Client: A tyrosine stands out on a helix of my target, dihydroxyacetone kinase subunit L from Propionibacteriaceae, with arginines nearby.

The target sequence is: MVSRLGVIQGWLAIANTAFGANAGYLDRLDRAIGDGDHGTNMARGFSGAAELDPGSYDSPQQLLRQVGMHLLGSIGGASGALYGTFFLTLASRWSSEMNTPRLAAAMRAARDAVQARGRAEVGDKTLVDALHAAVCSLEAEDSETPIREAISRAAEAAQAASQGVRDAVAKRGRAALLGEATVGHLDPGAESMTILFQAAARHLG

My starting nanobody, numbered sequentially without an antibody scheme, is: QVQLQESGGGLVQAGGSLRLSCAASGNSSLFYNMGWYRQAPGKEREFVAAITRKGDTYYADSVKGRFTISRDNAKNTVYLQMNSLKPEDTAVYYCASGYGFYWGQGTQVTVSS

This is the structural model for those sequences.
């Protein structure tokens, strides 16, 4: 189906625009609890991912794999490892006939791989909090729910979860070194994962 | 859906002040993070300021100390108080929700030297 590569390309294009526009926002969040460059790194990674030519690939799985490999190399640090793992796992689980249950299963696999790679639990104030909420939302949908509706609600769930860890103490990554000083600050990784799902909702919704 | 309506733009001399307003209506789940972005001619749209539902504020380095974002949740309205304006602040200012995925039509701010 011609539009399946087009679906992934559209998602990447919208995500690229959003990370470009929000680089300063995410960097500002990251200065409160980290290195101050998360937004810059995400914008760089997704700019490169959006430049991948869909005409060079035979399937959405091939494109998603190249996105994952690119992000591993371009974002750097723990975020590069986690976002790369997310897309590589999506690539391996992407169905040629996608529907809501299959999307939920692929996203669950990606969450599990990201959790294992980052050794994060829900509540640790990381991107996993947003991703987990999005996956739970997708899994709660009826099997016949259109993907458009399901992903819109998943993006809302991601946002609510990212807001919900504001008052949690960060337990992973560089932010964990700050301990209680992270209370009252949004997590840049949870926000960037939320942006990624919002881009999907915008493209598919 | 969400509808965003900006107002308060205009022409102002360097050093002057303007107050932008943005009225939001529609799906309240999209009002968690509200913000202002701007786009100067020939440039990409950039983050200016954001405010969460709980009132936490975030500012781009270029405006910190000069701009203040605030919100009135009862009116679903977000404000941007812009003080000490510089010619480089000249841009179309967009009210946004959902990390900028929903934009208003924008309001022009022009700062003359």
């Amino acid at each position: 189906m011609v539009s399946r590569l087009g679906v992934i390309q559209g998602w990447l294009a919208i995500a690229n625009t959003a990370f470009g526009a929000n680089a300063g926002y995410l960097d500002r969040l990251d200065r409160a609890i980290g290195d101050g460059d998360h937004g810059t790194n995400m914008a760089r990674g997704f700019s490169g991912a959006a430049e991948l030519d869909p005409g060079s690939y035979d399937s959405p799985q091939q494109l998603l794999r190249q996105v994952g490999m690119h992000l591993l190399g371009s974002i750097g640090g723990a975020s590069g490892a986690l976002y790369g793992t997310f897309f590589l796992t999506l690539a391996s689980r992407w169905s040629s006939e996608m529907n809501t249950p299959r999307l939920a299963a692929a996203m669950r696999a990606a969450r599990d791989a990201v959790q294992a790679r980052g050794r994060a639990e829900v509540g640790d104030k990381t991107l996993v909090d947003a991703l987990h909420a999005a996956v739970c939302s997708l899994e709660a949908e009826d099997s016949e729910t259109p993907i458009r509706e399901a992903i819109s609600r998943a993006a809302e769930a991601a946002q609510a979860a990212s807001q919900g860890v504001r008052d949690a103490v960060a337990k992973r990554g560089r932010a964990a070194l700050l301990g209680e000083a992270t209370v009252g600050h949004l997590d840049p990784g949870a926000e960037s994962m939320t942006i990624l799902f919002q881009a999907a909702a915008r493209h598919l919704g | 859906q969400v509808q965003l309506q900006e107002s308060g733009g205009g022409l102002v001399q360097a050093g002057g002040s303007l107050r932008l307003s943005c009225a939001a209506s529609g799906n309240s789940s999209l009002f968690y993070n509200m913000g202002w972005y701007r786009q100067a001619p020939g440039k990409e749209r950039e983050f200016v300021a954001a405010i969460t539902r709980k009132g936490d504020t975030y500012y781009a380095d270029s405006v910190k100390g000069r701009f203040t974002i605030s919100r009135d949740n009862a009116k679903n309205t977000v404000y941007l108080q812009m003080n000490s304006l510089k010619p480089e602040d000249t841009a179309v200012y967009y009210c946004a929700s959902g990390y900028g995925f929903y934009w208003g039509q924008g309001t022009q701010v022009t700062v003359s030297s």

Consultant: That is the target's Y25. Every structure and binding change we discuss is a computational prediction, not an observation.

Client: The first trial pairs D56Y with Y99L. In the binder's CDR2, D56 forms a salt bridge with target R166. In CDR3, Y99 lies against target Y25, Q159, T194, I195 and Q198 and hydrogen-bonds to E191 and, through its backbone, N22. Does the pair affect binding at all?

Consultant: Yes, it greatly weakens predicted binding, leaving no reliable pose. Losing either the charge or the ring could be responsible.

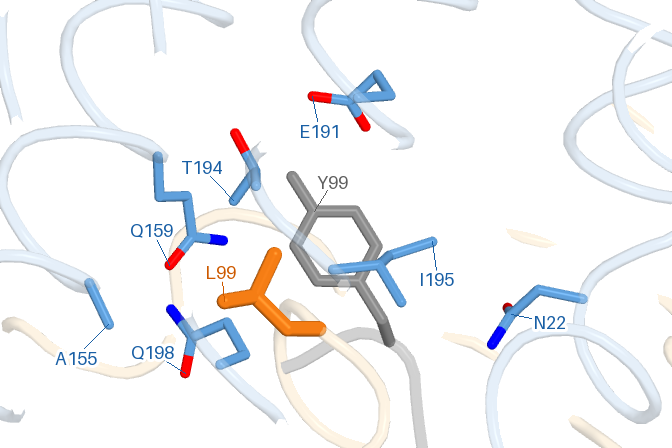
Y99L laid onto the earlier pose near target N22, E191 and I195, with the old side chain gray, the new one orange and target residues blue. Throughout, dashed lines are the polar contacts of just the one model drawn; the text goes by what most predictions agree on, which may be fewer bonds.

Client: Do Y99G and Y102E together raise, lower or preserve binding? Binder Y102, also in CDR3, just grazes target R202.

Consultant: They lower it sharply in the prediction, and the binder cannot be placed confidently. Glycine removes the whole Y99 side chain, a plausible cause, though the mutations are not separated.

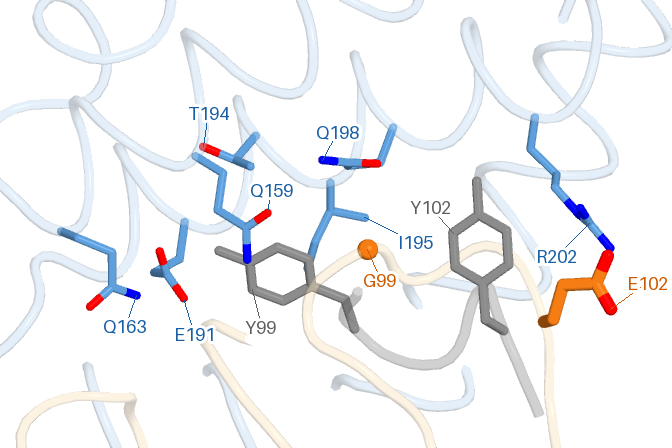
Y99G and Y102E laid onto the earlier pose near target E191, I195 and R202.

Client: Rate Y32E with Y102L. The binder's Y32, in CDR1, rests on target Q159 and Q163.

Consultant: Harmful to predicted binding, most likely. With no dependable pose, contacts cannot tell us which mutation matters.

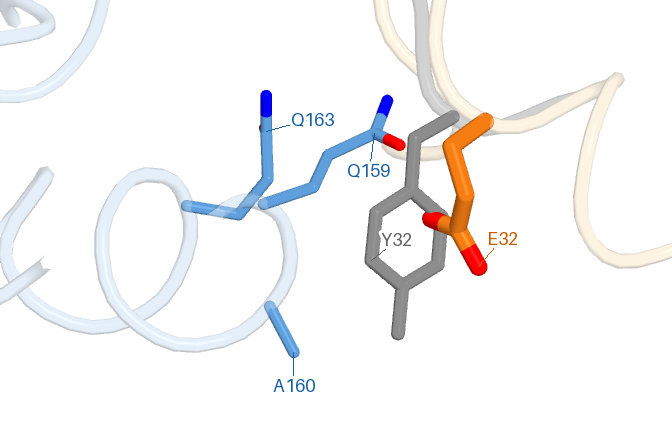
Y32E beside target Q159, A160 and Q163.

Client: Could N33T with Y58H give a tighter hold? Binder N33, in CDR1, hydrogen-bonds to target Y25, Q163 and E191, while Y58, in CDR2, sits against Y25, R28, L29 and L186.

Consultant: No, a much looser hold is predicted, with an uncertain pose. Both side chains shrink, and either may fall short of its partners.

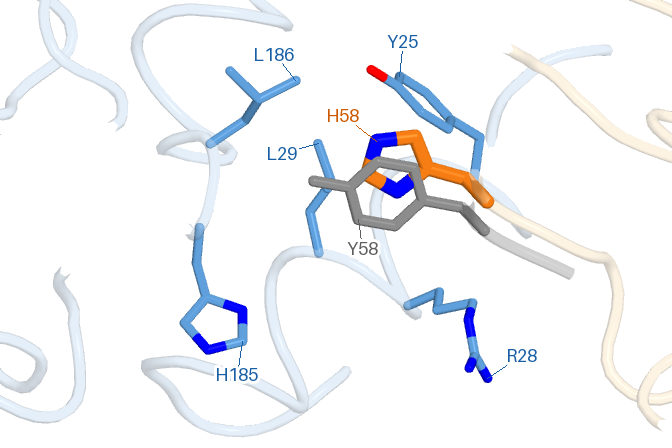
Y58H near target Y25, R28, L29 and L186.

Client: What is your verdict on Y58F alone, at that same patch?

Consultant: Unfavourable; predicted binding goes down, and no pose is convincing. Only the hydroxyl is removed, suggesting that a polar tip matters beside target R28. The starting nanobody remains the working design.

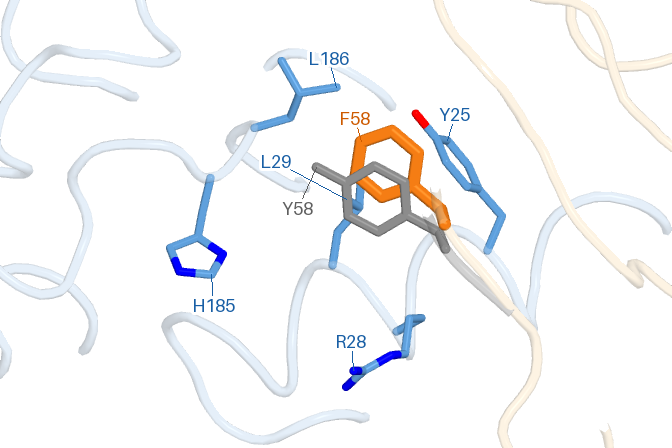
Y58F near target Y25, R28, L29 and L186.

Client: True or false: Y32V with N33R makes a weaker binder. These replace the ring on target Q159 and Q163 and the amide bonded to Y25, Q163 and E191.

Consultant: False, it is predicted to be much stronger, and it becomes the working design. Binder V32 only brushes Q159, while R33 both hydrogen-bonds to Y25 and lies against it. Binder K54 also loses contact with target R166, which may relieve repulsion between positive charges. Neither mutation can take the credit alone.

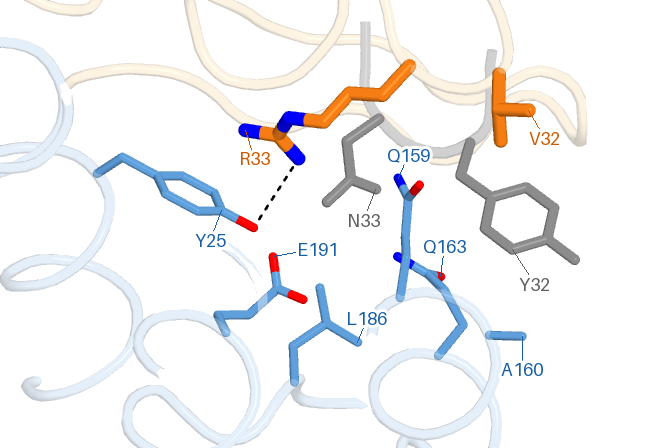
N33R and Y32V near target Y25, Q159, Q163 and E191.

Client: Binder L30, in CDR1, has no lasting contact with the target. Does L30F do anything to binding?

Consultant: Yes, it weakens modelled binding greatly. F30 finds no steady partner either, and binder R33 loses its hydrogen bond to target Y25. The bulkier ring may disturb the loop.

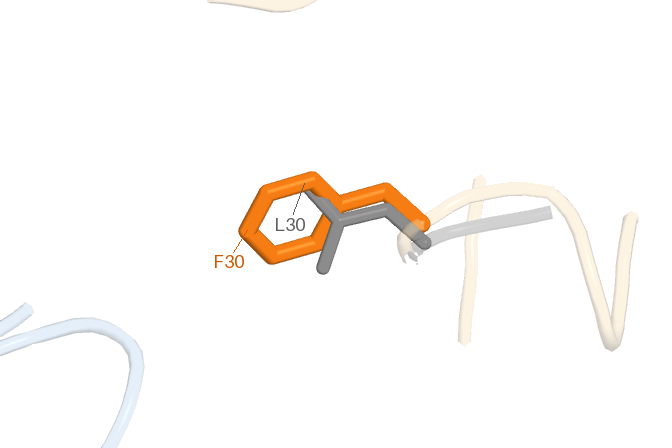
L30F, with no target residue close enough to be drawn.

Client: Binder Y59, in CDR2, hydrogen-bonds through its backbone to target R28. Does Y59W raise, lower or preserve binding?

Consultant: It roughly preserves predicted binding, so the working design keeps Y59. The backbone bond survives and tryptophan leans on R28, but binder K64 stops doing so, perhaps an even trade.

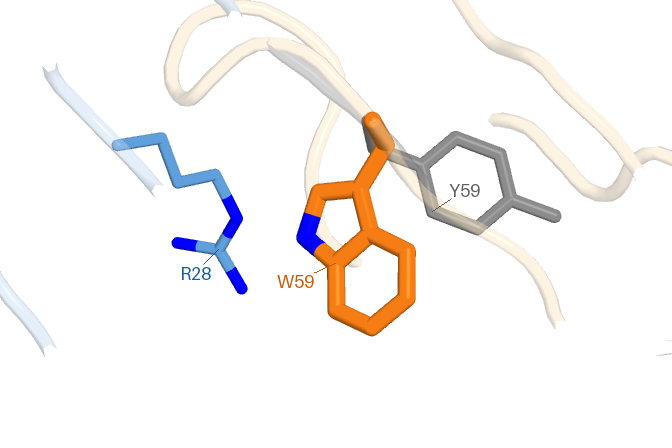
Y59W beside target R28.

Client: Rate Y99S by itself. That tyrosine still spans target Y25, T194, I195 and Q198 and bonds to N22 and E191.

Consultant: Very harmful, most likely, with no credible predicted pose. Serine offers a hydroxyl but presumably cannot fill the space between the helices or reach E191.

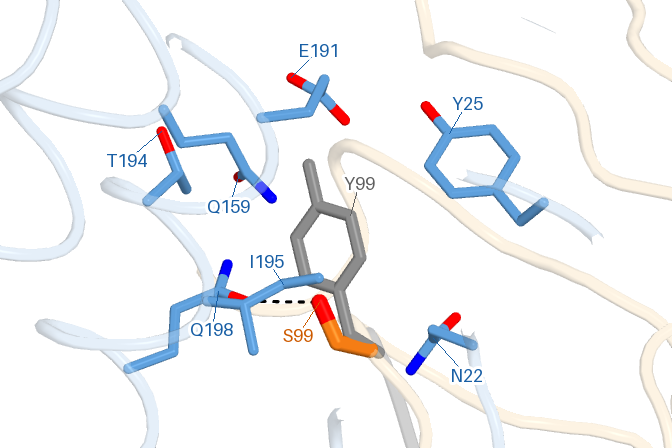
Y99S near target N22, Y25, E191 and I195.

Client: Could V32S with Y58E tighten the hold? Binder V32 skims target Q159, and Y58 now rests on Y25 and L186.

Consultant: Yes, a tighter hold is expected, and both mutations enter the working design. S32 hydrogen-bonds to Q159. E58 keeps the contacts with Y25 and L186 and adds salt bridges to target R28 and R166. These gains appear to outweigh some losses, including binder D61's salt bridge to R28 and R33's packing against Y25.

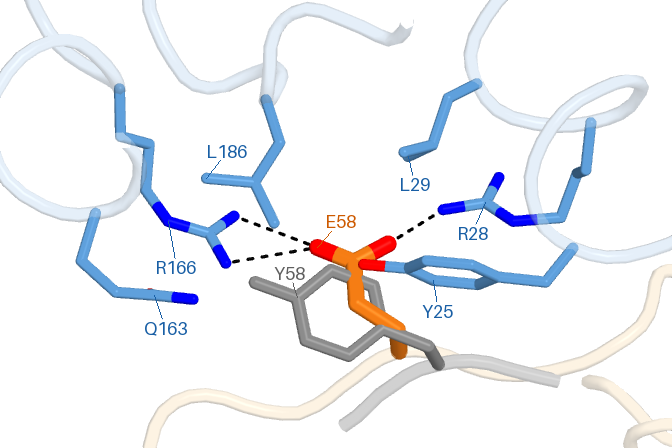
Y58E among target Y25, R28, R166 and L186.

Client: And your verdict on S29G? This CDR1 serine makes only glancing contact with target E156.

Consultant: Favourable; computed binding goes up, and the mutation is carried forward. G29 merely grazes target S152 and E156, so contacts do not explain the gain. Glycine may let the loop settle more comfortably.

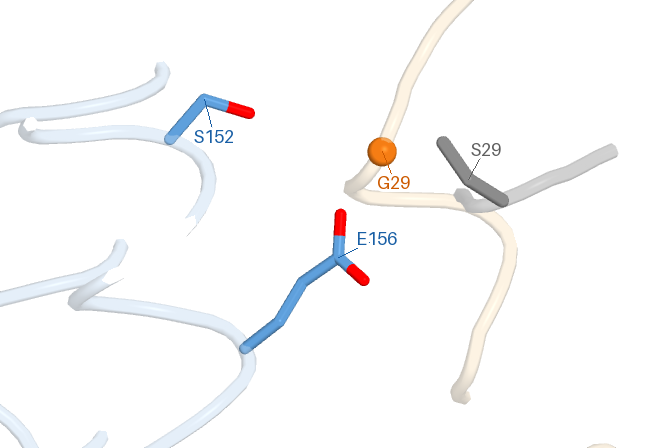
S29G near target S152 and E156.

Client: True or false: F101Q makes a weaker binder. In CDR3, F101 nestles against target I14, A18, Q198, A199 and R202, with a backbone hydrogen bond to R202.

Consultant: True, it is predicted to be weaker. Q101 retains only the R202 contacts, and binder R33 loses its bond to target Y25, though backbone bonds appear elsewhere. A polar amide probably suits this largely hydrophobic patch poorly.

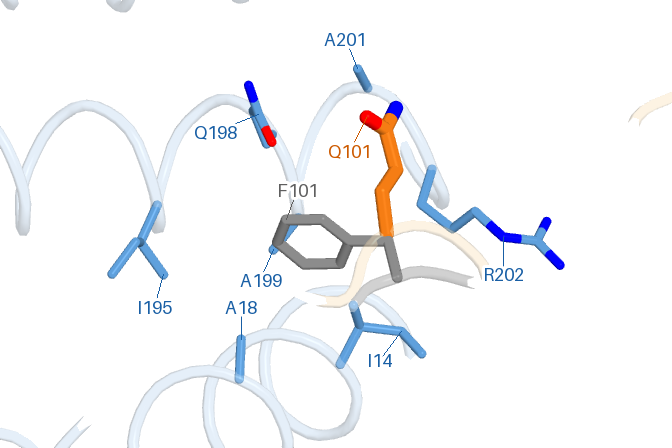
F101Q near target I14, A18, A199 and R202.

Client: Does Y99D with Y102R change binding? Binder Y99 still occupies its site by target E191 and I195, and Y102 now lies against R202.

Consultant: Yes, it severely weakens predicted binding, and the pose is unresolved. Besides removing two rings, the pair would put aspartate near E191 and arginine near R202, so either could repel.

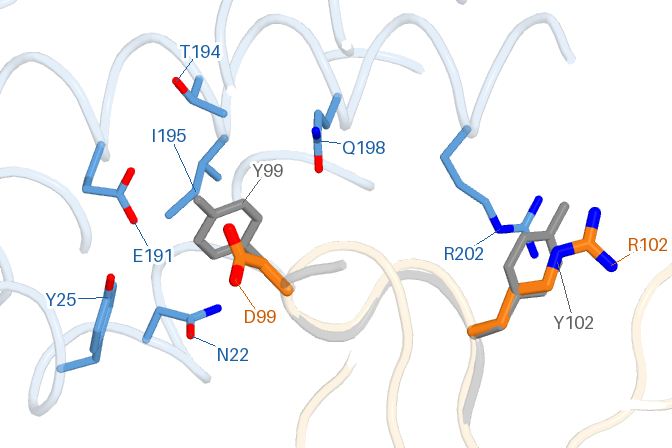
Y99D and Y102R laid onto the earlier pose near target E191, I195 and R202.

Client: Do F31L and F101L together raise, lower or preserve binding? Binder F31, in CDR1, has no consistent target partner, while F101 covers the patch around target I14 and A18.

Consultant: They lower it in the model. L31 likewise makes no steady contact. L101 holds on to target Q198 and R202 but misses I14, A18 and A199, a possible source of the loss.

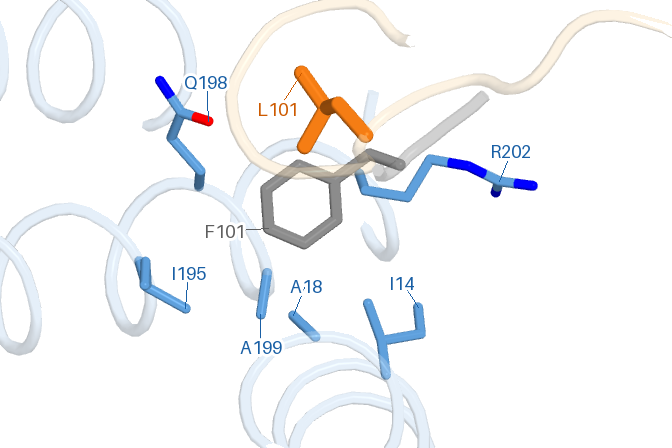
F101L near target I14, A18, Q198 and R202.

Client: Rate F101L on that patch with F31 left in place.

Consultant: Harmful again, most likely. The same contacts vanish, and a new backbone bond from binder Y99 to target Q198 does not rescue predicted binding. Being hydrophobic seems insufficient without the ring's reach. The working design keeps F101.

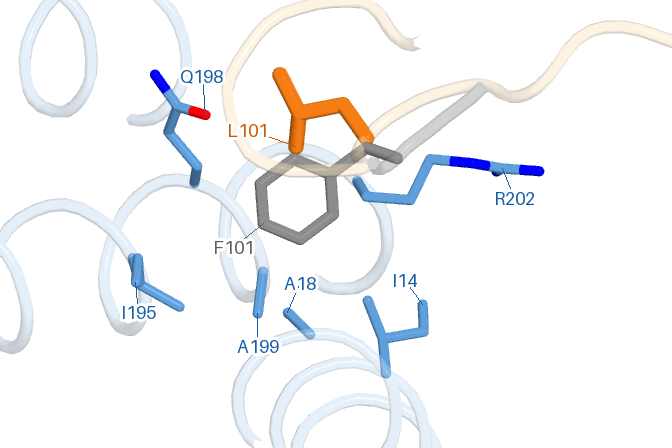
F101L near target I14, A18, A199 and R202.

Client: Could E58Y give a tighter hold? Binder E58 touches target Y25 and L186 and pairs with R28 and R166.

Consultant: No, the predicted hold is far looser. Tyrosine still touches Y25 and L186, but both salt bridges disappear. This single reversal suggests that the negative charge contributes substantially, so E58 stays.

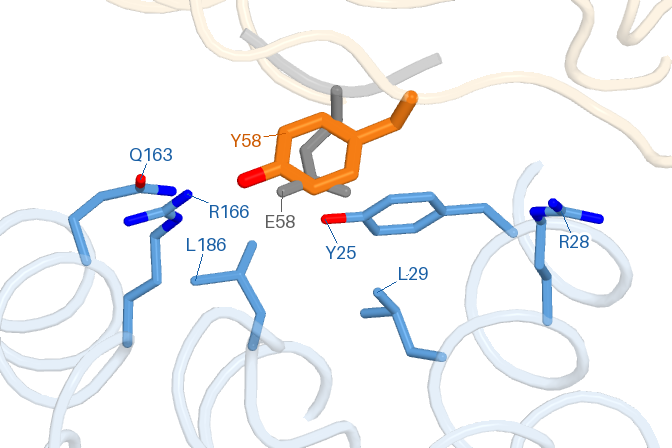
E58Y among target Y25, R28, R166 and L186.

Client: Which design is best overall?

Consultant: The one carrying S29G, Y32S, N33R and Y58E. It has a confidently modelled interface and is predicted to bind far better than the start.

Its sequence is: QVQLQESGGGLVQAGGSLRLSCAASGNSGLFSRMGWYRQAPGKEREFVAAITRKGDTEYADSVKGRFTISRDNAKNTVYLQMNSLKPEDTAVYYCASGYGFYWGQGTQVTVSS

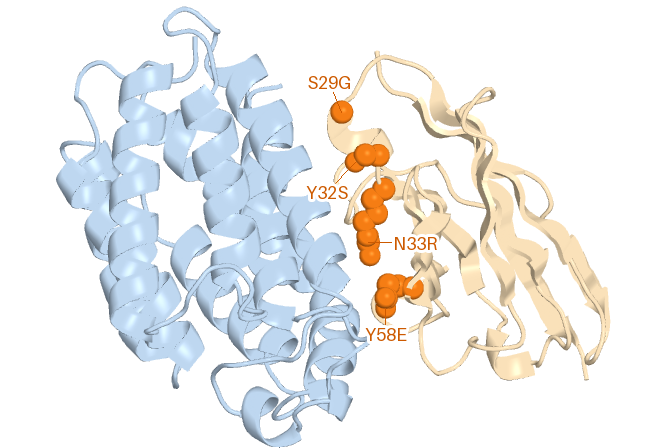
The whole final complex, with the target pale blue, the binder pale orange and side chains that differ from the start as orange spheres.

Client: So what does this target want from a binder?

Consultant: The predictions favor aromatic rings in CDR3: tyrosine at 99, lying against target Y25 and I195 and bonding to E191, and phenylalanine at 101, reaching I14, A18 and A199. They favor glutamate at binder position 58, between target R28 and R166. Binder Y37 on target N22, F47 on Y25 and D61 on R28 add framework contacts, though their importance is untested.

In CDR1, the model prefers glycine at 29. Arginine at 33, bonded to target Y25, and a small residue at 32 also appear favorable, although they only improve the design in paired mutations. The predictions argue against shrinking Y99 or F101, putting phenylalanine at 30, or giving up the negative charge at 58.